Client: My target is a CHK kinase-like domain-containing protein: MVTRFSPTSRRGCAPAARPGMSRAIATLRTLVPGTAEPGWRELCDALADVLDGSSANGRPIELDRLKSRVYRLRAGENGTVRSLVVKRYDPWLARRNELVLRRWLPALDLSDRAPRLLATAVERGGAWAWHVYEDLAGDPLDPQDPDPLQVEAVVDVIATLHTRAAGHAVVPQCRHFCGSLGAGFFAANVRDAIAVLEALAPPRIEPTPAQGELRGRLLDRLYRLRGEIGARTALLEAWGGPDTLLHGDLWTTNALVHSDQARGTRVARLIDWDHAAVGPATYDLSTFLYRFPKAERPWILEMYARALRRAGWRLPSVRELNAMFETAEYARYASRIIWPAVALLEERAAWGFDQLAEVERWFDALELVLPEP

The starting minibinder is: MDRLELIDDMFRRFRRLARKNPHVTPDDVESFREIVESFAESGNPLYLPEFERLIERIKRRGRRR

A model of the two together, with the target as the first chain:
Amino acid sequence: MVTRFSPTSRRGCAPAARPGMSRAIATLRTLVPGTAEPGWRELCDALADVLDGSSANGRPIELDRLKSRVYRLRAGENGTVRSLVVKRYDPWLARRNELVLRRWLPALDLSDRAPRLLATAVERGGAWAWHVYEDLAGDPLDPQDPDPLQVEAVVDVIATLHTRAAGHAVVPQCRHFCGSLGAGFFAANVRDAIAVLEALAPPRIEPTPAQGELRGRLLDRLYRLRGEIGARTALLEAWGGPDTLLHGDLWTTNALVHSDQARGTRVARLIDWDHAAVGPATYDLSTFLYRFPKAERPWILEMYARALRRAGWRLPSVRELNAMFETAEYARYASRIIWPAVALLEERAAWGFDQLAEVERWFDALELVLPEP
Amino acid sequence: MDRLELIDDMFRRFRRLARKNPHVTPDDVESFREIVESFAESGNPLYLPEFERLIERIKRRGRRR
Repeated sequence: MVTRFSPTSRRGCAPAARPGMSRAIATLRTLVPGTAEPGWRELCDALADVLDGSSANGRPIELDRLKSRVYRLRAGENGTVRSLVVKRYDPWLARRNELVLRRWLPALDLSDRAPRLLATAVERGGAWAWHVYEDLAGDPLDPQDPDPLQVEAVVDVIATLHTRAAGHAVVPQCRHFCGSLGAGFFAANVRDAIAVLEALAPPRIEPTPAQGELRGRLLDRLYRLRGEIGARTALLEAWGGPDTLLHGDLWTTNALVHSDQARGTRVARLIDWDHAAVGPATYDLSTFLYRFPKAERPWILEMYARALRRAGWRLPSVRELNAMFETAEYARYASRIIWPAVALLEERAAWGFDQLAEVERWFDALELVLPEP
Repeated sequence: MDRLELIDDMFRRFRRLARKNPHVTPDDVESFREIVESFAESGNPLYLPEFERLIERIKRRGRRR
């Protein structure tokens, strides 16, 4: 939860950074006008506490904009550079991220497997929050050349997340604040995608002939999926396992691996928890496994299965897994139809049919995640 | 109200507000799009209070002439 801070309350809590760092922060404050980034001044004030004990020796803090509302800051000198990521959130998303990082993951003894949330700052009117994260060491897991030691480190974190969270009090809390990615998610997305695609017709929208054909092909797929809702719900109930805490966006780019050369070990952390939710572990697994070449997926799954067996869990057969993975992918694809179609209906968004065509390519390219014997 | 009816209402209300309030910023538009896109993709009703907070934030700014 992100709470509103007054500058007076904040000022009474901690001393300013060292003199050289105070000057560097003062310079940083002037680099971004407050009208461009609300709460920037409050963020800079919070950085004094975060950077306490660091030396800038008069050097400016280096600022890189990574994307909208997200910056990397580098402070320090002489090989002691400290790197931070700062992100601006609407307060609700800040609250969800704070719950994940400061409540749910710590309750599972997984604080060391995610970014540390070092500080928050609230824009003085309460409309925005800034989060300050330590910039994590390591590189994203490379799916095209999967190193077994790196993959094992990542898979161990994923399996630990799923097995520790199942049955834990964090699950109903996460369901309440973040929602679910199970059978109800699949069913609702299919039904709503149909409804919005059906509305993409005269008189509201006048598709070109090619756009009308795309719409028709997507509807044909979704009508078939609608007919399968009962069977896919029964599949997930029978074989999906207990609802657990999901990362919700488990691409390999969100799994960072750092080598500990002194110990010969790998340390893995998961980043970008904005999509955390509850549901069957197969939702996260589908996202993760599909990133790798098909030939690699069985040994990666076996690492996950081995970790599950240590916790007393067993996976169903490859056929059941593939059906559940397919259901997860289709739920995601159907969800990605809704926004572009709404944007077409409401704004005649120029990009809308192009995005629908991209979703059709996802449907067309989908194959079994695992090889079947 | 179903997900699609709520989204239609959000667009109607945001457009009305933007027409009446010349101080709506590109940042406000980005927040609106993020909220609506997230609600469209998730169906999570907790985005509805976030939309209301955005509307009130913009109205408050307009009153400060």

How does it sit?

Consultant: Its first helix lies against target Asp192, Val196 and Val342. The second crosses target Trp339 and pairs acidic side chains with Arg69, while the third meets Trp92 and Phe177. In what follows, residues numbered up to 65 are the binder's, and higher numbers are the target's. All structures and binding outcomes here are computed, not measured.

Client: Leu4 touches target Val196, and Phe11 rests on Trp339, Val342, Glu346 and Glu347. Is Leu4→Trp/Phe11→His likely to harm binding?

Consultant: Yes, it is predicted to be very harmful. Trp4 reaches further, to Ala195, Ala199, Val342 and Leu345, while His11 hydrogen-bonds to Glu347 but leaves Trp339. Lost aromatic packing or excess bulk at position 4 could be responsible.

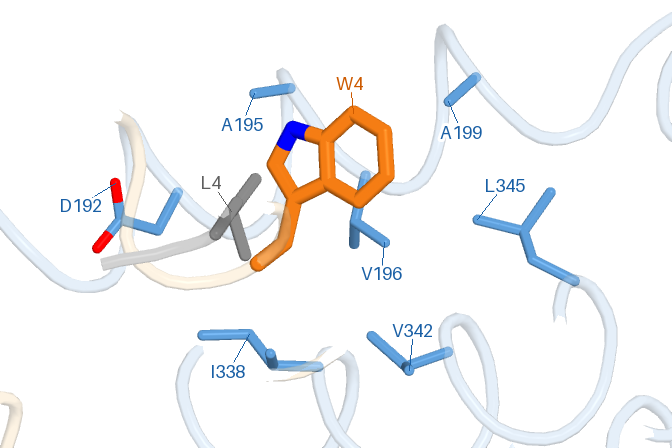
Leu4→Trp, with the old side chain gray, the new one orange, and target residues including Val196, Ala199 and Leu345 blue. Here and below, any dashes link polar atoms that lie close in one sampled model; only those that persist from model to model count as bonds in the text.

Client: Glu37 lies on target Trp339, Glu41 meets Ser335 and Arg336, and Leu46 touches Trp92 and Phe177. Does Glu37→Asn/Glu41→Asp/Leu46→Ile make the binder less sticky?

Consultant: Yes, far less sticky in the prediction. Asn37 keeps Trp339 and Asp41 keeps the Arg336 salt bridge, but Asp41 loses Ser335 and Ile46 loses Trp92. Reduced reach may explain it, though no single mutation can be blamed.

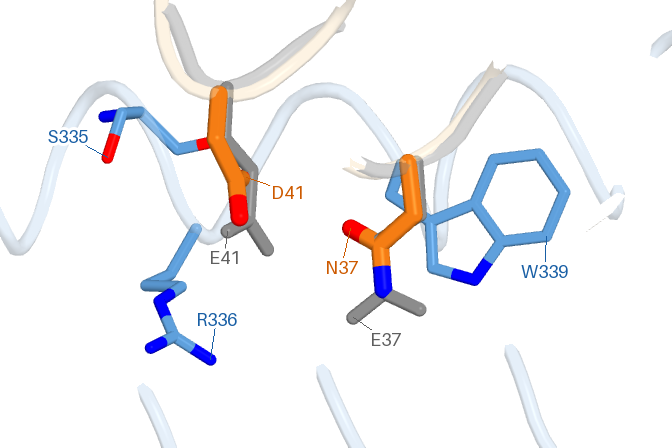
Glu41→Asp and Glu37→Asn beside target Ser335, Arg336 and Trp339.

Client: Glu41 pairs with target Arg336, while Asn44 and Tyr47 hydrogen-bond to the Cys178 backbone and Arg96, respectively. What happens with Glu41→Trp/Asn44→Tyr/Tyr47→Phe?

Consultant: Predicted binding stays about level, so the start remains the running best. Trp41 settles against Leu181, Phe185 and His275, Tyr44 bonds to the backbone of Arg175 and His176, and Phe47 meets Trp92. These gains may merely offset the polar contacts given up.

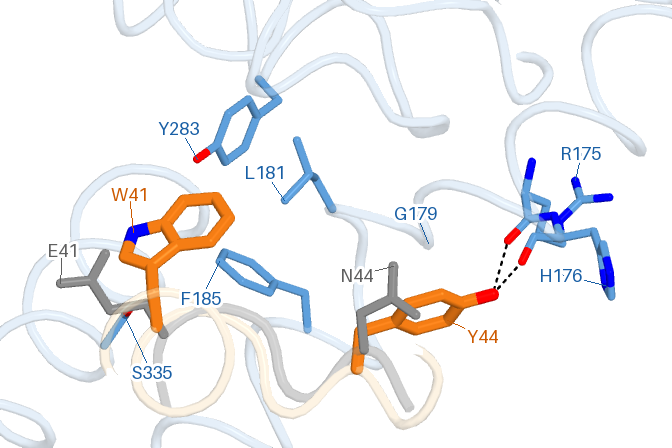
Glu41→Trp and Asn44→Tyr with target Arg175, His176, Leu181, Phe185 and Ser335.

Client: Arg3 forms a salt bridge with target Asp192 and hydrogen bonds with Ala188 and Asn189. How does Arg3→His change affinity?

Consultant: It is predicted to lower it sharply, and the mutant cannot be placed reliably on the target. Histidine, shorter and mostly uncharged, probably cannot sustain that network.

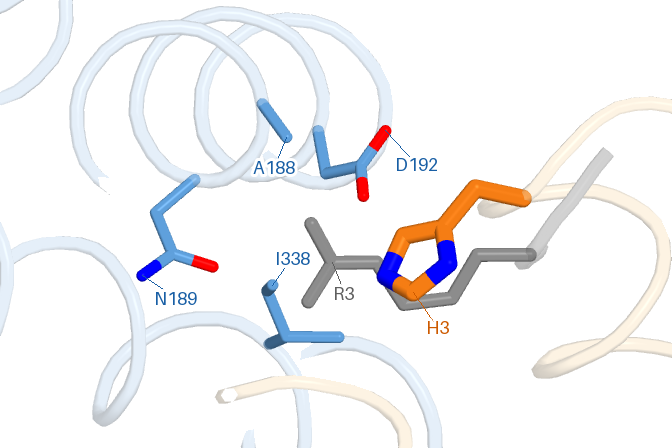
Arg3→His near target Ala188, Asn189 and Asp192.

Client: Back to Leu4, on target Val196. Is Leu4→Gln deleterious?

Consultant: Yes, severely so as modelled, with no trustworthy binding arrangement. A polar amide presumably suits this greasy patch poorly.

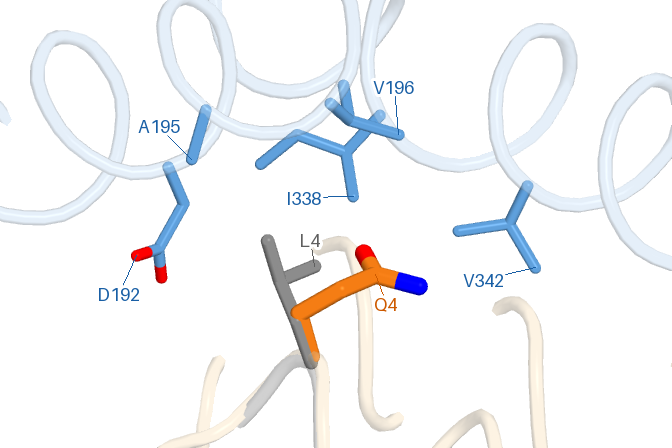
Leu4→Gln laid onto the earlier design's pose, beside target Ala195, Val196 and Val342.

Client: Ile7 sits against target Val342. Is Ile7→Tyr expected to enhance or reduce affinity?

Consultant: It is expected to reduce it greatly. The binder's placement becomes uncertain, so I can only infer that the large ring does not fit where isoleucine does.

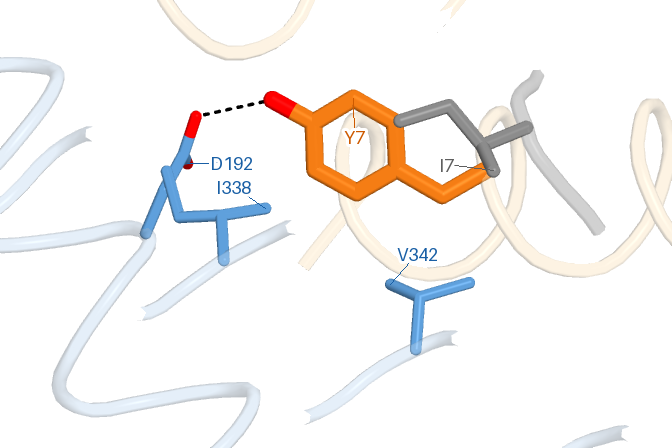
Ile7→Tyr with target Asp192, Ile338 and Val342.

Client: Ala40 touches target Trp339. Is Ala40→Gly likely to be harmful?

Consultant: Yes, the predicted harm is large, and no dependable pose emerges. Glycine removes the methyl group facing the ring and tends to loosen helices; either could matter.

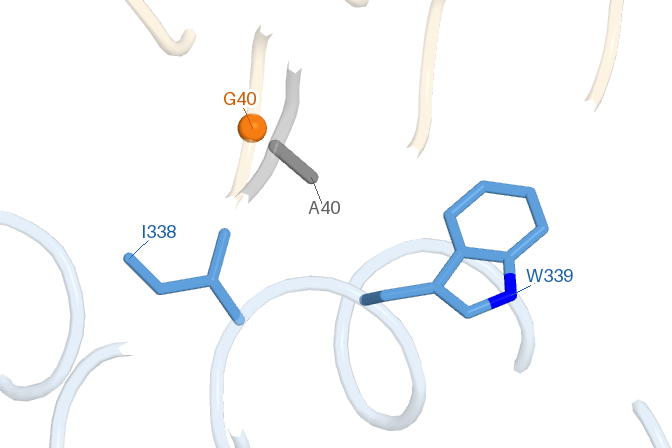
Ala40→Gly beside target Ile338 and Trp339.

Client: Ser38 has no consistent partner on the target. Does Ser38→Arg make the binder less sticky?

Consultant: No, it is predicted to be stickier, and this mutant becomes the running best. Arg38 lies against Trp92 and reaches Asp274, forming a salt bridge and a hydrogen bond to its backbone. That apparently outweighs the nearby positive Arg96 and the loss of binder Glu34's bridge to Arg69.

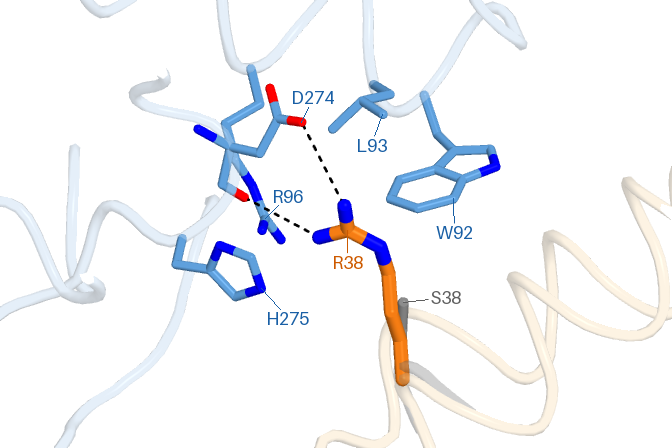
Ser38→Arg among target Trp92, Arg96 and Asp274.

Client: In that design, Asp8 pairs with target Arg204 but sits near the like-charged Glu346. What happens with Asp8→Arg?

Consultant: Computed binding decreases steeply. Arg8 pairs with Glu346 but now faces Arg204, and the first helix loses contacts with Ile338 and Leu345. The pairing with Arg204 seems the more valuable one.

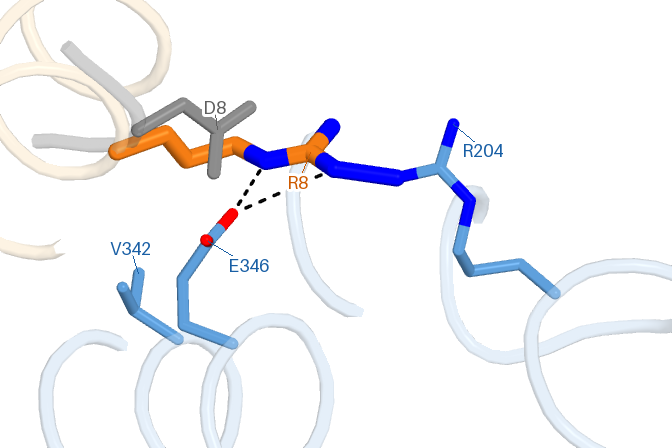
Asp8→Arg with target Arg204, Val342 and Glu346.

Client: Arg38 bridges to target Asp274, and Arg57 to Asp90. How does Arg38→Met/Arg57→Leu change affinity?

Consultant: It lowers predicted affinity. Met38 only grazes Trp92 and Arg96, while Leu57 rests on Gly126 and Ala127. Losing both salt bridges is the likely cost, though their shares cannot be separated.

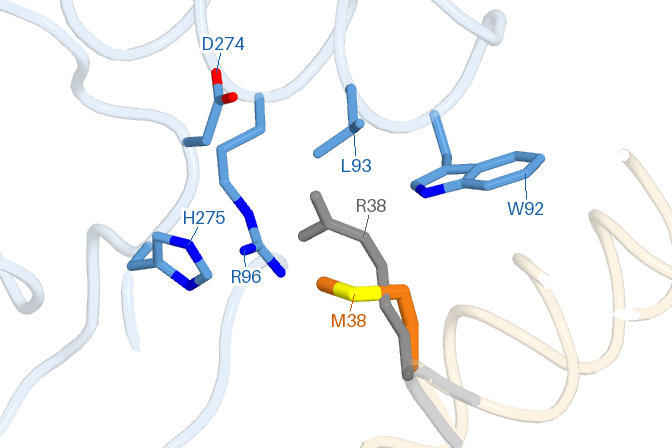
Arg38→Met near target Trp92, Arg96 and Asp274.

Client: Val36 leans on target Trp339. Is Val36→Met deleterious?

Consultant: Yes, it is modelled as deleterious. Met36 still touches Trp339, although binder Arg3 loses Ile338. The contacts explain little; perhaps the longer chain crowds the interface.

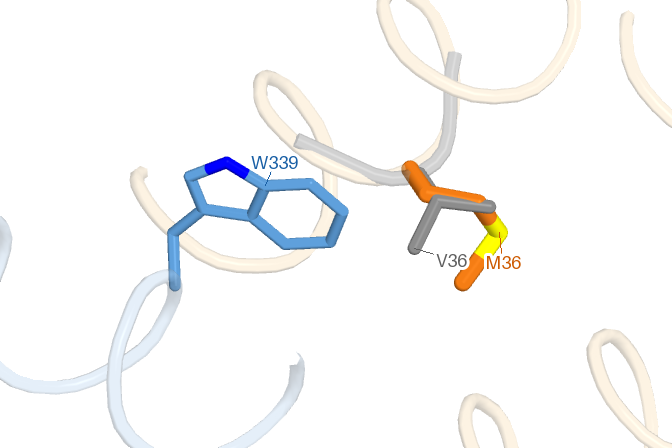
Val36→Met beside target Trp339.

Client: With Val36 still on target Trp339, Glu50 touches Trp92 and pairs with Arg95. Is Val36→Ala/Glu50→Asp likely to be harmful?

Consultant: No, it is predicted to be beneficial, and both mutations join Arg38 in the running best. Ala36 keeps Trp339, which binder Glu41 now also touches. Asp50 stays on Trp92 and switches its salt bridge to Arg96. A closer fit or the new pairing could help, but neither is isolated.

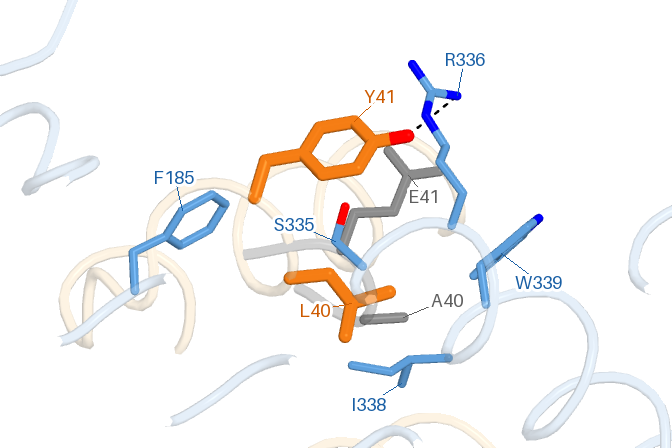
Glu41→Tyr and Ala40→Leu near target Ser335, Arg336, Ile338 and Trp339.

Consultant: That skips a mutant which comes earlier, so let me return to the design carrying only Ser38→Arg.

Client: There, Ala40 touches target Trp339 and the Glu41 backbone hydrogen-bonds to Ser335. Is Ala40→Leu/Glu41→Tyr expected to enhance or reduce affinity?

Consultant: It is expected to reduce it greatly. Leu40 adds Ile338 and Tyr41 hydrogen-bonds to Arg336, but binder Arg3 and Leu4 lose some packing. The added bulk may displace the first helix, though either mutation could be responsible. Neither is kept, and we go on from the design with Ala36, Arg38 and Asp50.

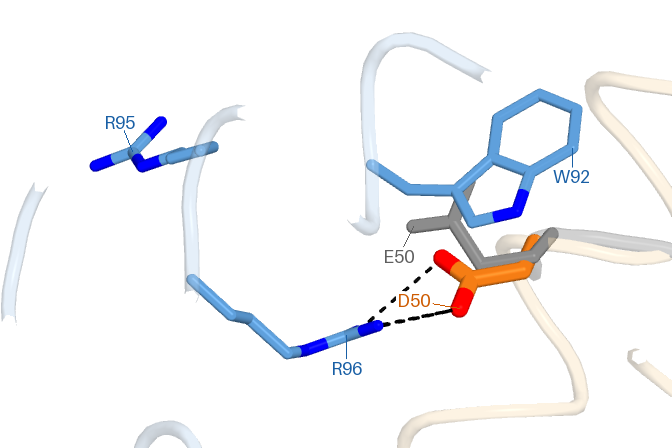
Glu50→Asp with target Trp92, Arg95 and Arg96.

Client: Leu46 now touches target Phe177, Pro49 has no regular contact, and Arg53 lies on Trp92. Does Leu46→Val/Pro49→Arg/Arg53→Val make the binder less sticky?

Consultant: No, it is computed to be stickier, and all three are kept. Val46 meets Cys178, Val53 stays on Trp92, and Arg49 hydrogen-bonds to the backbone of His176 and Phe177 despite nearby Arg96. Those bonds may help, as may removing a proline from the helix, but the credit belongs to the set.

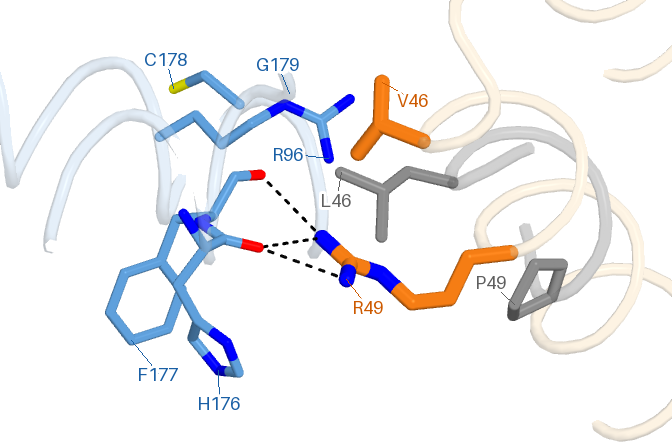
Leu46→Val and Pro49→Arg beside target Arg96, His176, Phe177 and Cys178.

Client: Which design is best overall?

Consultant: The one carrying Val36→Ala/Ser38→Arg/Leu46→Val/Pro49→Arg/Glu50→Asp/Arg53→Val, with a confidently modelled interface and far better predicted binding than the start: MDRLELIDDMFRRFRRLARKNPHVTPDDVESFREIAERFAESGNPVYLRDFEVLIERIKRRGRRR

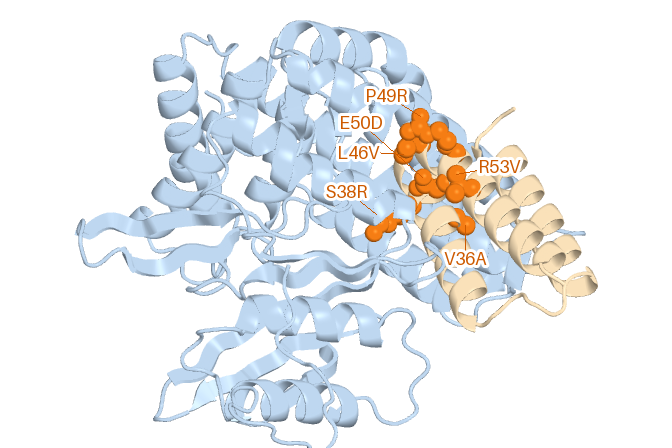
The final complex, with the target pale blue, the binder pale orange, and side chains that differ from the start as orange spheres.

Client: What does this target want from a binder?

Consultant: On the first helix, the predictions favor Arg3 facing target Asp192, Asp8 facing Arg204, and hydrophobic Leu4, Ile7 and Phe11 covering Val196, Val342 and Trp339. On the second, they favor small alanines at 36 and 40 against Trp339, and a long, positive side chain at 38 reaching Asp274. On the third, with support only from combined mutations, they favor valines at 46 and 53, Arg49 bonding to target backbone, Asp50 pairing with Arg96, and Arg57 with Asp90.

They argue against histidine at 3, a polar amide at 4, a bulky ring at 7, charge reversal at 8, a longer chain at 36 and glycine at 40. Extra contacts from larger side chains do not by themselves improve predicted binding.